Nanobody edits against a bacterial ASCH domain-containing protein

This site on an ASCH domain-containing protein from candidate phyla bacteria poses a mixed chemical problem. Aromatic rings and a proline lie among glutamates, a glutamine, a histidine and loop backbone, so a binder has to cover nonpolar surface while accommodating polar groups.

Target sequence: MKTIYFTVGEPYKSLILQGKKTVEGRLCKGKFSELQVGDFLQFQDTGECLEIIALTHYPSFKAMLENEGLKHTLPGITEIDHGREVYYQFYTPEEEKTFGVLAISIRLKTT

Starting nanobody: DVQLQASGGGSVQAGGSLRLSCVASQNILDLIFIGWYRQVPGSQRERVALIIFGIELYAGSVEGRFTISRDNAKNSIYLQMNNLKPEDSAVYYCRALTGDSYWGQGTQVTVSS

Co-folded model of the target and the binder:
Amino acid sequence: MKTIYFTVGEPYKSLILQGKKTVEGRLCKGKFSELQVGDFLQFQDTGECLEIIALTHYPSFKAMLENEGLKHTLPGITEIDHGREVYYQFYTPEEEKTFGVLAISIRLKTT
Amino acid sequence: DVQLQASGGGSVQAGGSLRLSCVASQNILDLIFIGWYRQVPGSQRERVALIIFGIELYAGSVEGRFTISRDNAKNSIYLQMNNLKPEDSAVYYCRALTGDSYWGQGTQVTVSS
Repeated sequence: MKTIYFTVGEPYKSLILQGKKTVEGRLCKGKFSELQVGDFLQFQDTGECLEIIALTHYPSFKAMLENEGLKHTLPGITEIDHGREVYYQFYTPEEEKTFGVLAISIRLKTT
Repeated sequence: DVQLQASGGGSVQAGGSLRLSCVASQNILDLIFIGWYRQVPGSQRERVALIIFGIELYAGSVEGRFTISRDNAKNSIYLQMNNLKPEDSAVYYCRALTGDSYWGQGTQVTVSS
């Protein structure tokens, strides 16, 4: 069991803490490629800790958004193509093809 | 719906500066992202500068020359364009994403050599 530090920008950090965003999407590379169910994600800036309850691999962000649902990944966004565009601000289609996408199902760790 | 009103375009010689403004009809802190795109005839609109998740992203061709900024009290964003080049000539659009995507009217920037 390990803890991985990460950051998430607003509004999505607050939505995670409220339990409204339950799936975090990342390229399956670097520290995220080593995750296991039961590992923790911790906000680097404020320290809240999230339990990883499931990990699902997808070939693309589109596939992740279709199968996990916009309401769980990007609450407030209403079209898959706009959701894809949010991820493509940070990732390239080439990186997506190379590494694939990891859907990280999370819940706030209770103390 | 988000309404976006862009202004500040014009003509300038190479090496010059312009400042674009965009006023949003709702609180810009509630938007997923807001920023500037540009389009040359015959091409797709391309991202120039964007504020998303509290960070600023720039197209590589403008990094170091353009600066996006915001004034939350005025629900406004700005694009300061310095050291302008002829290849920066385009129609510039303000864009916001929330539940849906919204575009402002274009403003022409023309840079002559």

All structures and binding outcomes here are computed, not measured. Residues are numbered sequentially along each chain, not by an antibody scheme.

At the start, binder CDR1 and CDR2 meet the target around Pro11 and Tyr12, and CDR2 also covers its helical Val86, Gln89 and Phe90. Binder framework residue Arg47 hydrogen-bonds to Gln89. CDR3 lies along target Thr78, Glu79 and His82, and its Arg95 forms a salt bridge with target Glu85. Each step edits the incumbent, the best design so far, and is compared with it.

1. Entry for L97T. Predicted outcome: a large loss of affinity. Binder Leu97 in CDR3 rests against target His82, whereas the threonine variant has no reliable pose. A shorter, more polar side chain may cover the ring poorly. Leucine stays.

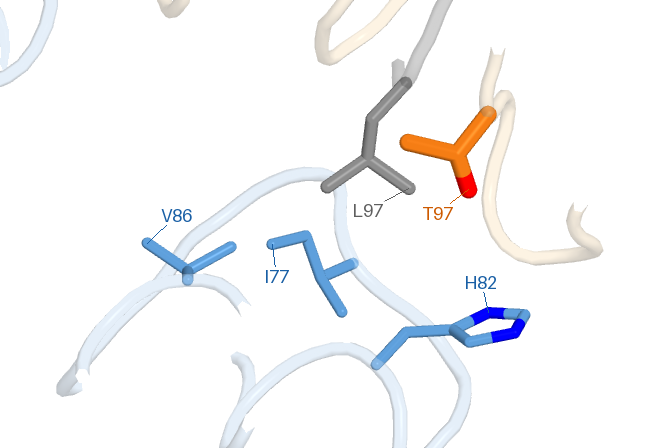
L97T beside target Ile77, His82 and Val86, with the old side chain gray, the new one orange and target residues blue. Dashes in these pictures mark polar contacts in a single prediction; the description keeps to bonds found in a majority of the models.

2. For binding to the target, L97P is predicted to be very harmful. The model cannot place this variant with confidence. Proline lacks both leucine's reach toward target His82 and a backbone NH, and it may also distort CDR3. The edit is dropped.

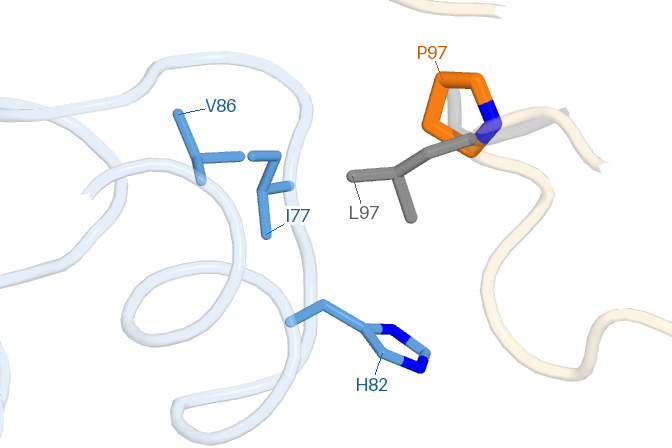
L97P laid onto the earlier design's pose, with target Ile77, His82 and Val86.

3. F33Y is expected to weaken binding greatly. Binder Phe33 in CDR1 only grazes target Glu85, Val86 and Gln89, yet adding a hydroxyl leaves the pose uncertain. Such light contacts do not explain so large an effect. Phenylalanine stays.

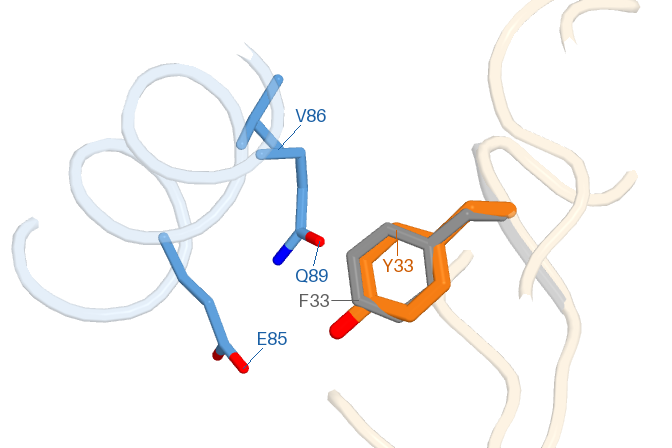
F33Y laid onto the earlier design's pose, with target Glu85, Val86 and Gln89.

4. Following L97N, modelled binding is sharply reduced. Asparagine branches much as leucine does, but it is polar, and no dependable complex emerges. This suggests that the contact with target His82 needs hydrocarbon as well as shape. The starting design remains the incumbent.

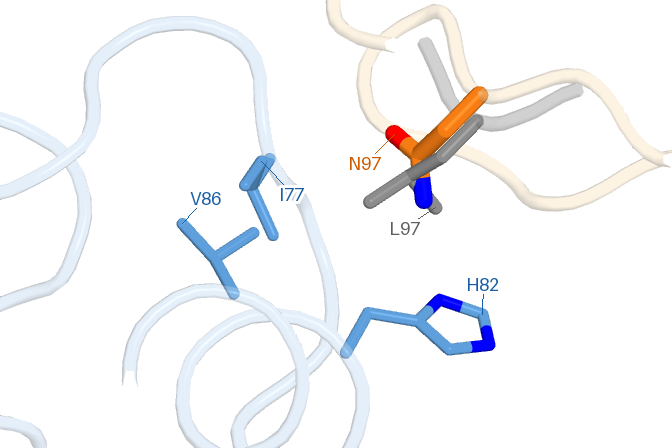
L97N laid onto the earlier design's pose, with target Ile77, His82 and Val86.

5. The D100T variant is compared with the incumbent, and its predicted binding is better. Binder Asp100 in CDR3 holds a negative charge close to target Glu79. Neutral threonine only brushes target Thr78, Glu79 and His82, so the gain probably comes from relieving repulsion. D100T is carried forward.

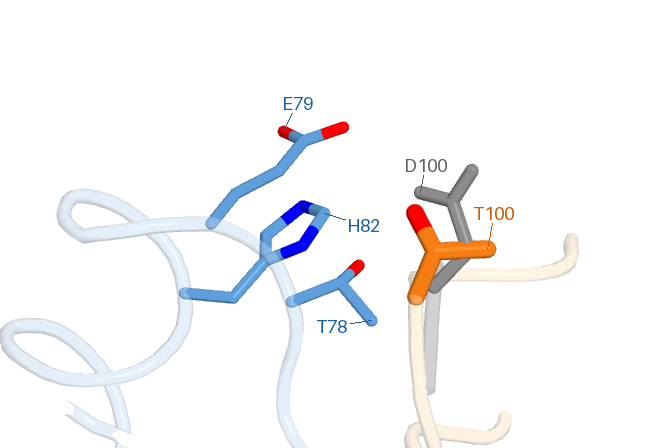
D100T with target Thr78, Glu79 and His82.

6. Entry for I52F. Predicted outcome: a large loss of affinity. Binder Ile52 in CDR2 sits against target Gln89 and Phe90. With phenylalanine there is no trustworthy pose, perhaps because the ring is too bulky to fit beside the helix. The incumbent stands.

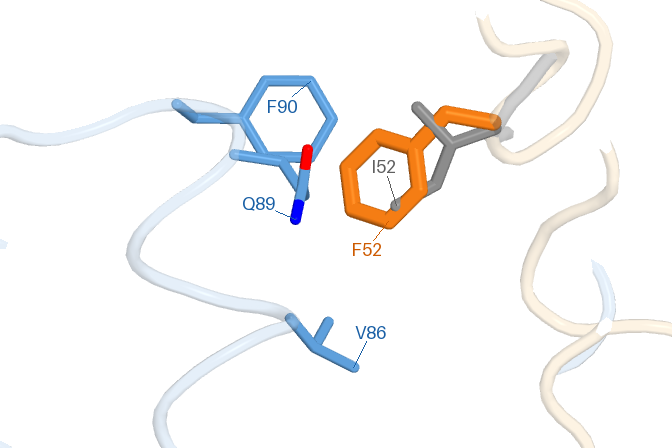
I52F laid onto the earlier design's pose, with target Val86, Gln89 and Phe90.

7. For binding to the target, G99Q is computed to be harmful. The backbone of binder Gly99 in CDR3 hydrogen-bonds to target Thr78, including to its backbone. Glutamine loses this bonding and merely skims target Gly76, Thr78 and His82. Elsewhere, binder Phe33 gains packing with target Gln89, while binder Ile32 loses it with target Tyr12. Glycine likely allows a close approach that a side chain hinders, and it is retained.

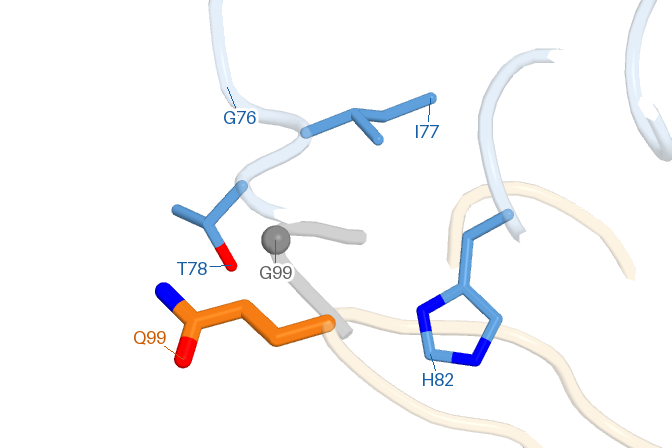
G99Q with target Gly76, Ile77, Thr78 and His82.

8. L97M is expected to weaken binding severely. Methionine still lies against target His82, but binder Ser101 loses its packing there, as does binder Ile32 with target Pro11. Hydrophobicity alone seems insufficient: taken with the other replacements, this points to a need for leucine's particular nonpolar shape. The edit is dropped.

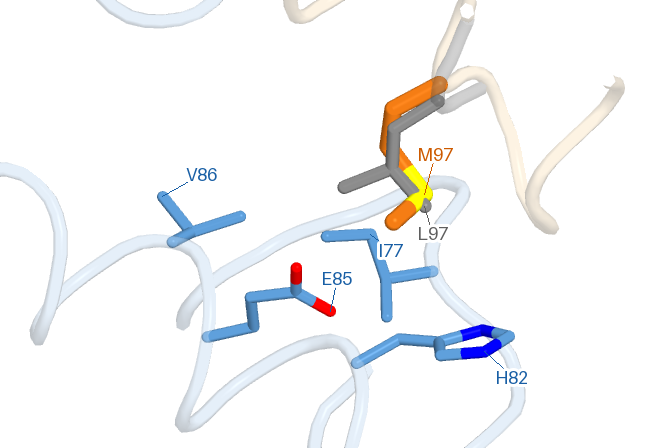
L97M with target Ile77, His82, Glu85 and Val86.

9. Following G99D, predicted binding is greatly reduced. The variant has no credible pose in which to check the backbone bonding to target Thr78. As with glutamine, a side chain may obstruct the approach, and a negative charge near the loop bearing target Glu79 could add to the cost. Glycine stays.

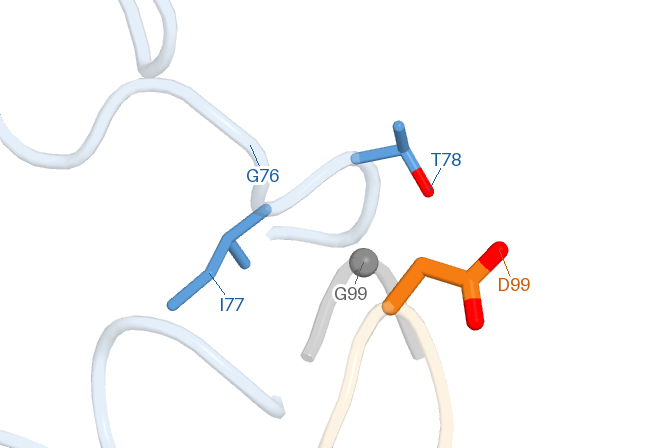
G99D with target Gly76, Ile77 and Thr78.

10. The I52L variant is set against the incumbent, and its modelled binding is far worse. Leucine keeps isoleucine's size but moves the branch, and the binder's placement becomes uncertain. The fit against target Gln89 and Phe90 appears to depend on shape as well as volume. The incumbent is unchanged.

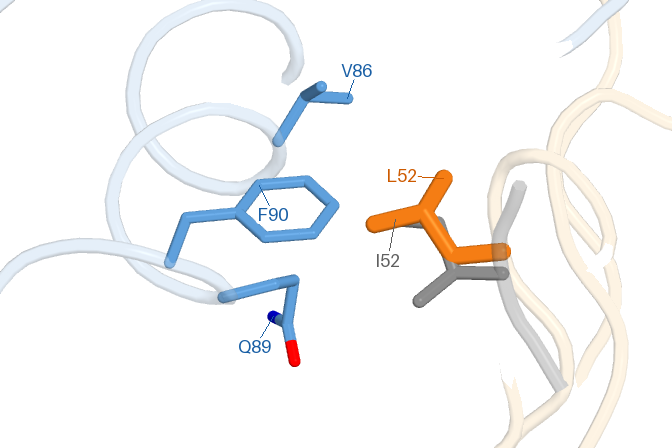
I52L with target Val86, Gln89 and Phe90.

11. Entry for I52V. Predicted outcome: a large loss of affinity. Valine keeps the packing with target Phe90 but not with Gln89, and binder Ile32 loses its packing with target Pro11. Since larger, rebranched and shorter residues all fare badly, position 52 seems to need both the branching and the length of isoleucine, which stays.

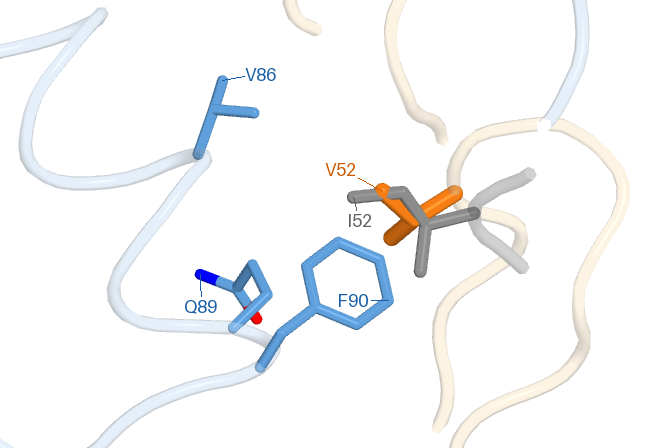
I52V with target Val86, Gln89 and Phe90.

12. For binding to the target, F53M is predicted to be beneficial. In the incumbent, binder Phe53 in CDR2 contacts target Gly9, Tyr12, Val86 and Phe90. Methionine keeps all but Val86. A flexible chain may settle between the target's rings more easily, though the contacts alone do not explain the gain. F53M joins D100T in the incumbent.

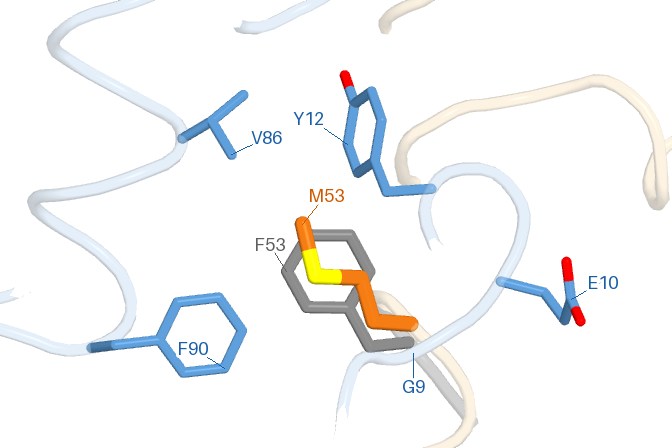
F53M with target Gly9, Glu10, Tyr12, Val86 and Phe90.

13. T100R is expected to weaken binding. In the current incumbent, binder Thr100 hydrogen-bonds to target His82. Arginine makes only glancing contact there, and binder Ile32 loses packing with target Ile77. No salt bridge to target Glu79 appears, so a small neutral residue seems to suit this position better than either charged one tried. Threonine stays.

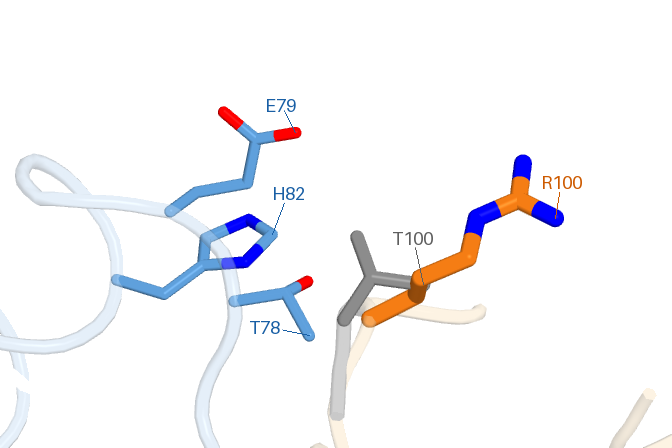
T100R with target Thr78, Glu79 and His82.

14. Following L50S, computed binding is strongly reduced. Binder Leu50 in CDR2 leans on target Gln89. Serine hydrogen-bonds to it instead, but binder Arg47 loses its own bond to Gln89, and binder Ile55 loses packing with target Phe90. The new bond apparently cannot repay the lost bulk and neighbouring contacts. The edit is dropped.

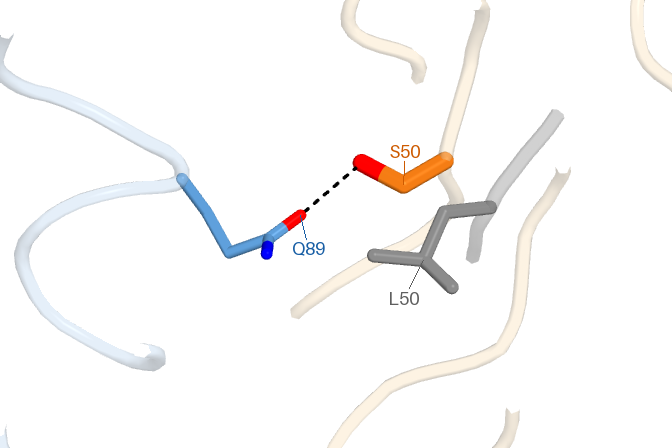
L50S with target Gln89.

15. The S101A variant is weighed against the incumbent, and its predicted binding is better. Both residues at this CDR3 position sit against target His82. With alanine, binder Phe33 gains packing with target Glu85 and framework Tyr37 gains a hydrogen bond to target Gln89, while binder Ile32 loses packing with target Ile77. Removing the hydroxyl may make burial cheaper and let the binder reseat. S101A is carried forward.

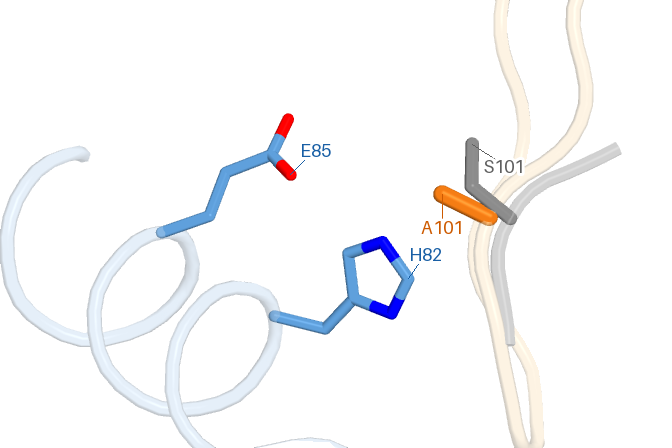
S101A with target His82 and Glu85.

16. Entry for L29S. Predicted outcome: essentially no change in affinity. Neither leucine nor serine at this CDR1 position makes lasting contact with the target, which probably explains the indifference. The incumbent keeps leucine.

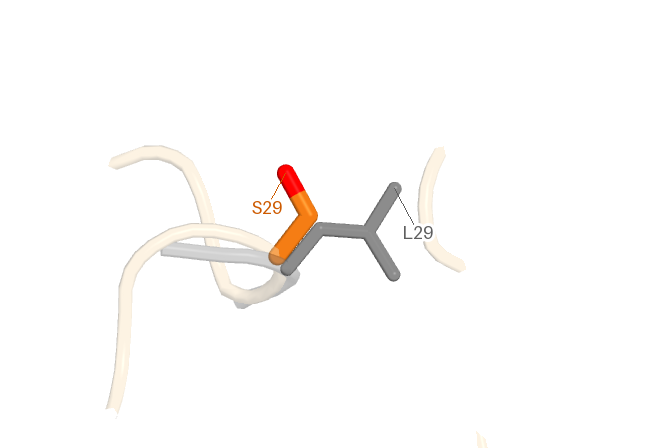
L29S, with no target residue close enough to be drawn.

The best design overall is D100T/F53M/S101A. Its predicted binding is far better than that of the start, and its interface is modelled with confidence.

Final sequence: DVQLQASGGGSVQAGGSLRLSCVASQNILDLIFIGWYRQVPGSQRERVALIIMGIELYAGSVEGRFTISRDNAKNSIYLQMNNLKPEDSAVYYCRALTGTAYWGQGTQVTVSS

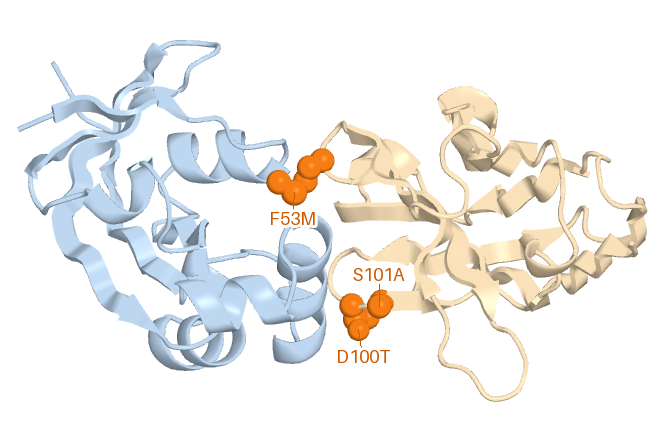
The whole final complex, with the target pale blue, the binder pale orange and the side chains changed by D100T/F53M/S101A as orange spheres.

Around target Gln89 and Phe90, the predictions favor closely fitted aliphatic side chains: binder Leu50, Ile52, Ile55 and Leu57, with Tyr37 and Arg47 supplying hydrogen bonds to Gln89. Next to these, flexible Met53 is preferred over phenylalanine against target Gly9, Tyr12 and Phe90, while binder Ile32 covers target Pro11 and Tyr12. Target Glu85 takes a salt bridge from binder Arg95 and packing from Phe33. Of these binder positions, 32, 37, 47, 55, 57 and 95 are untested by edits, so their roles rest on modelled contacts alone.

At target His82, the predictions favor binder leucine at 97, a small neutral hydrogen-bonding residue at 100 and alanine at 101, with glycine at 99 pairing its backbone with target Thr78. They disfavor aspartate or arginine at 100, side chains at 99, serine at 50, a ring hydroxyl at 33, and even the conservative replacements tried for Ile52 and Leu97.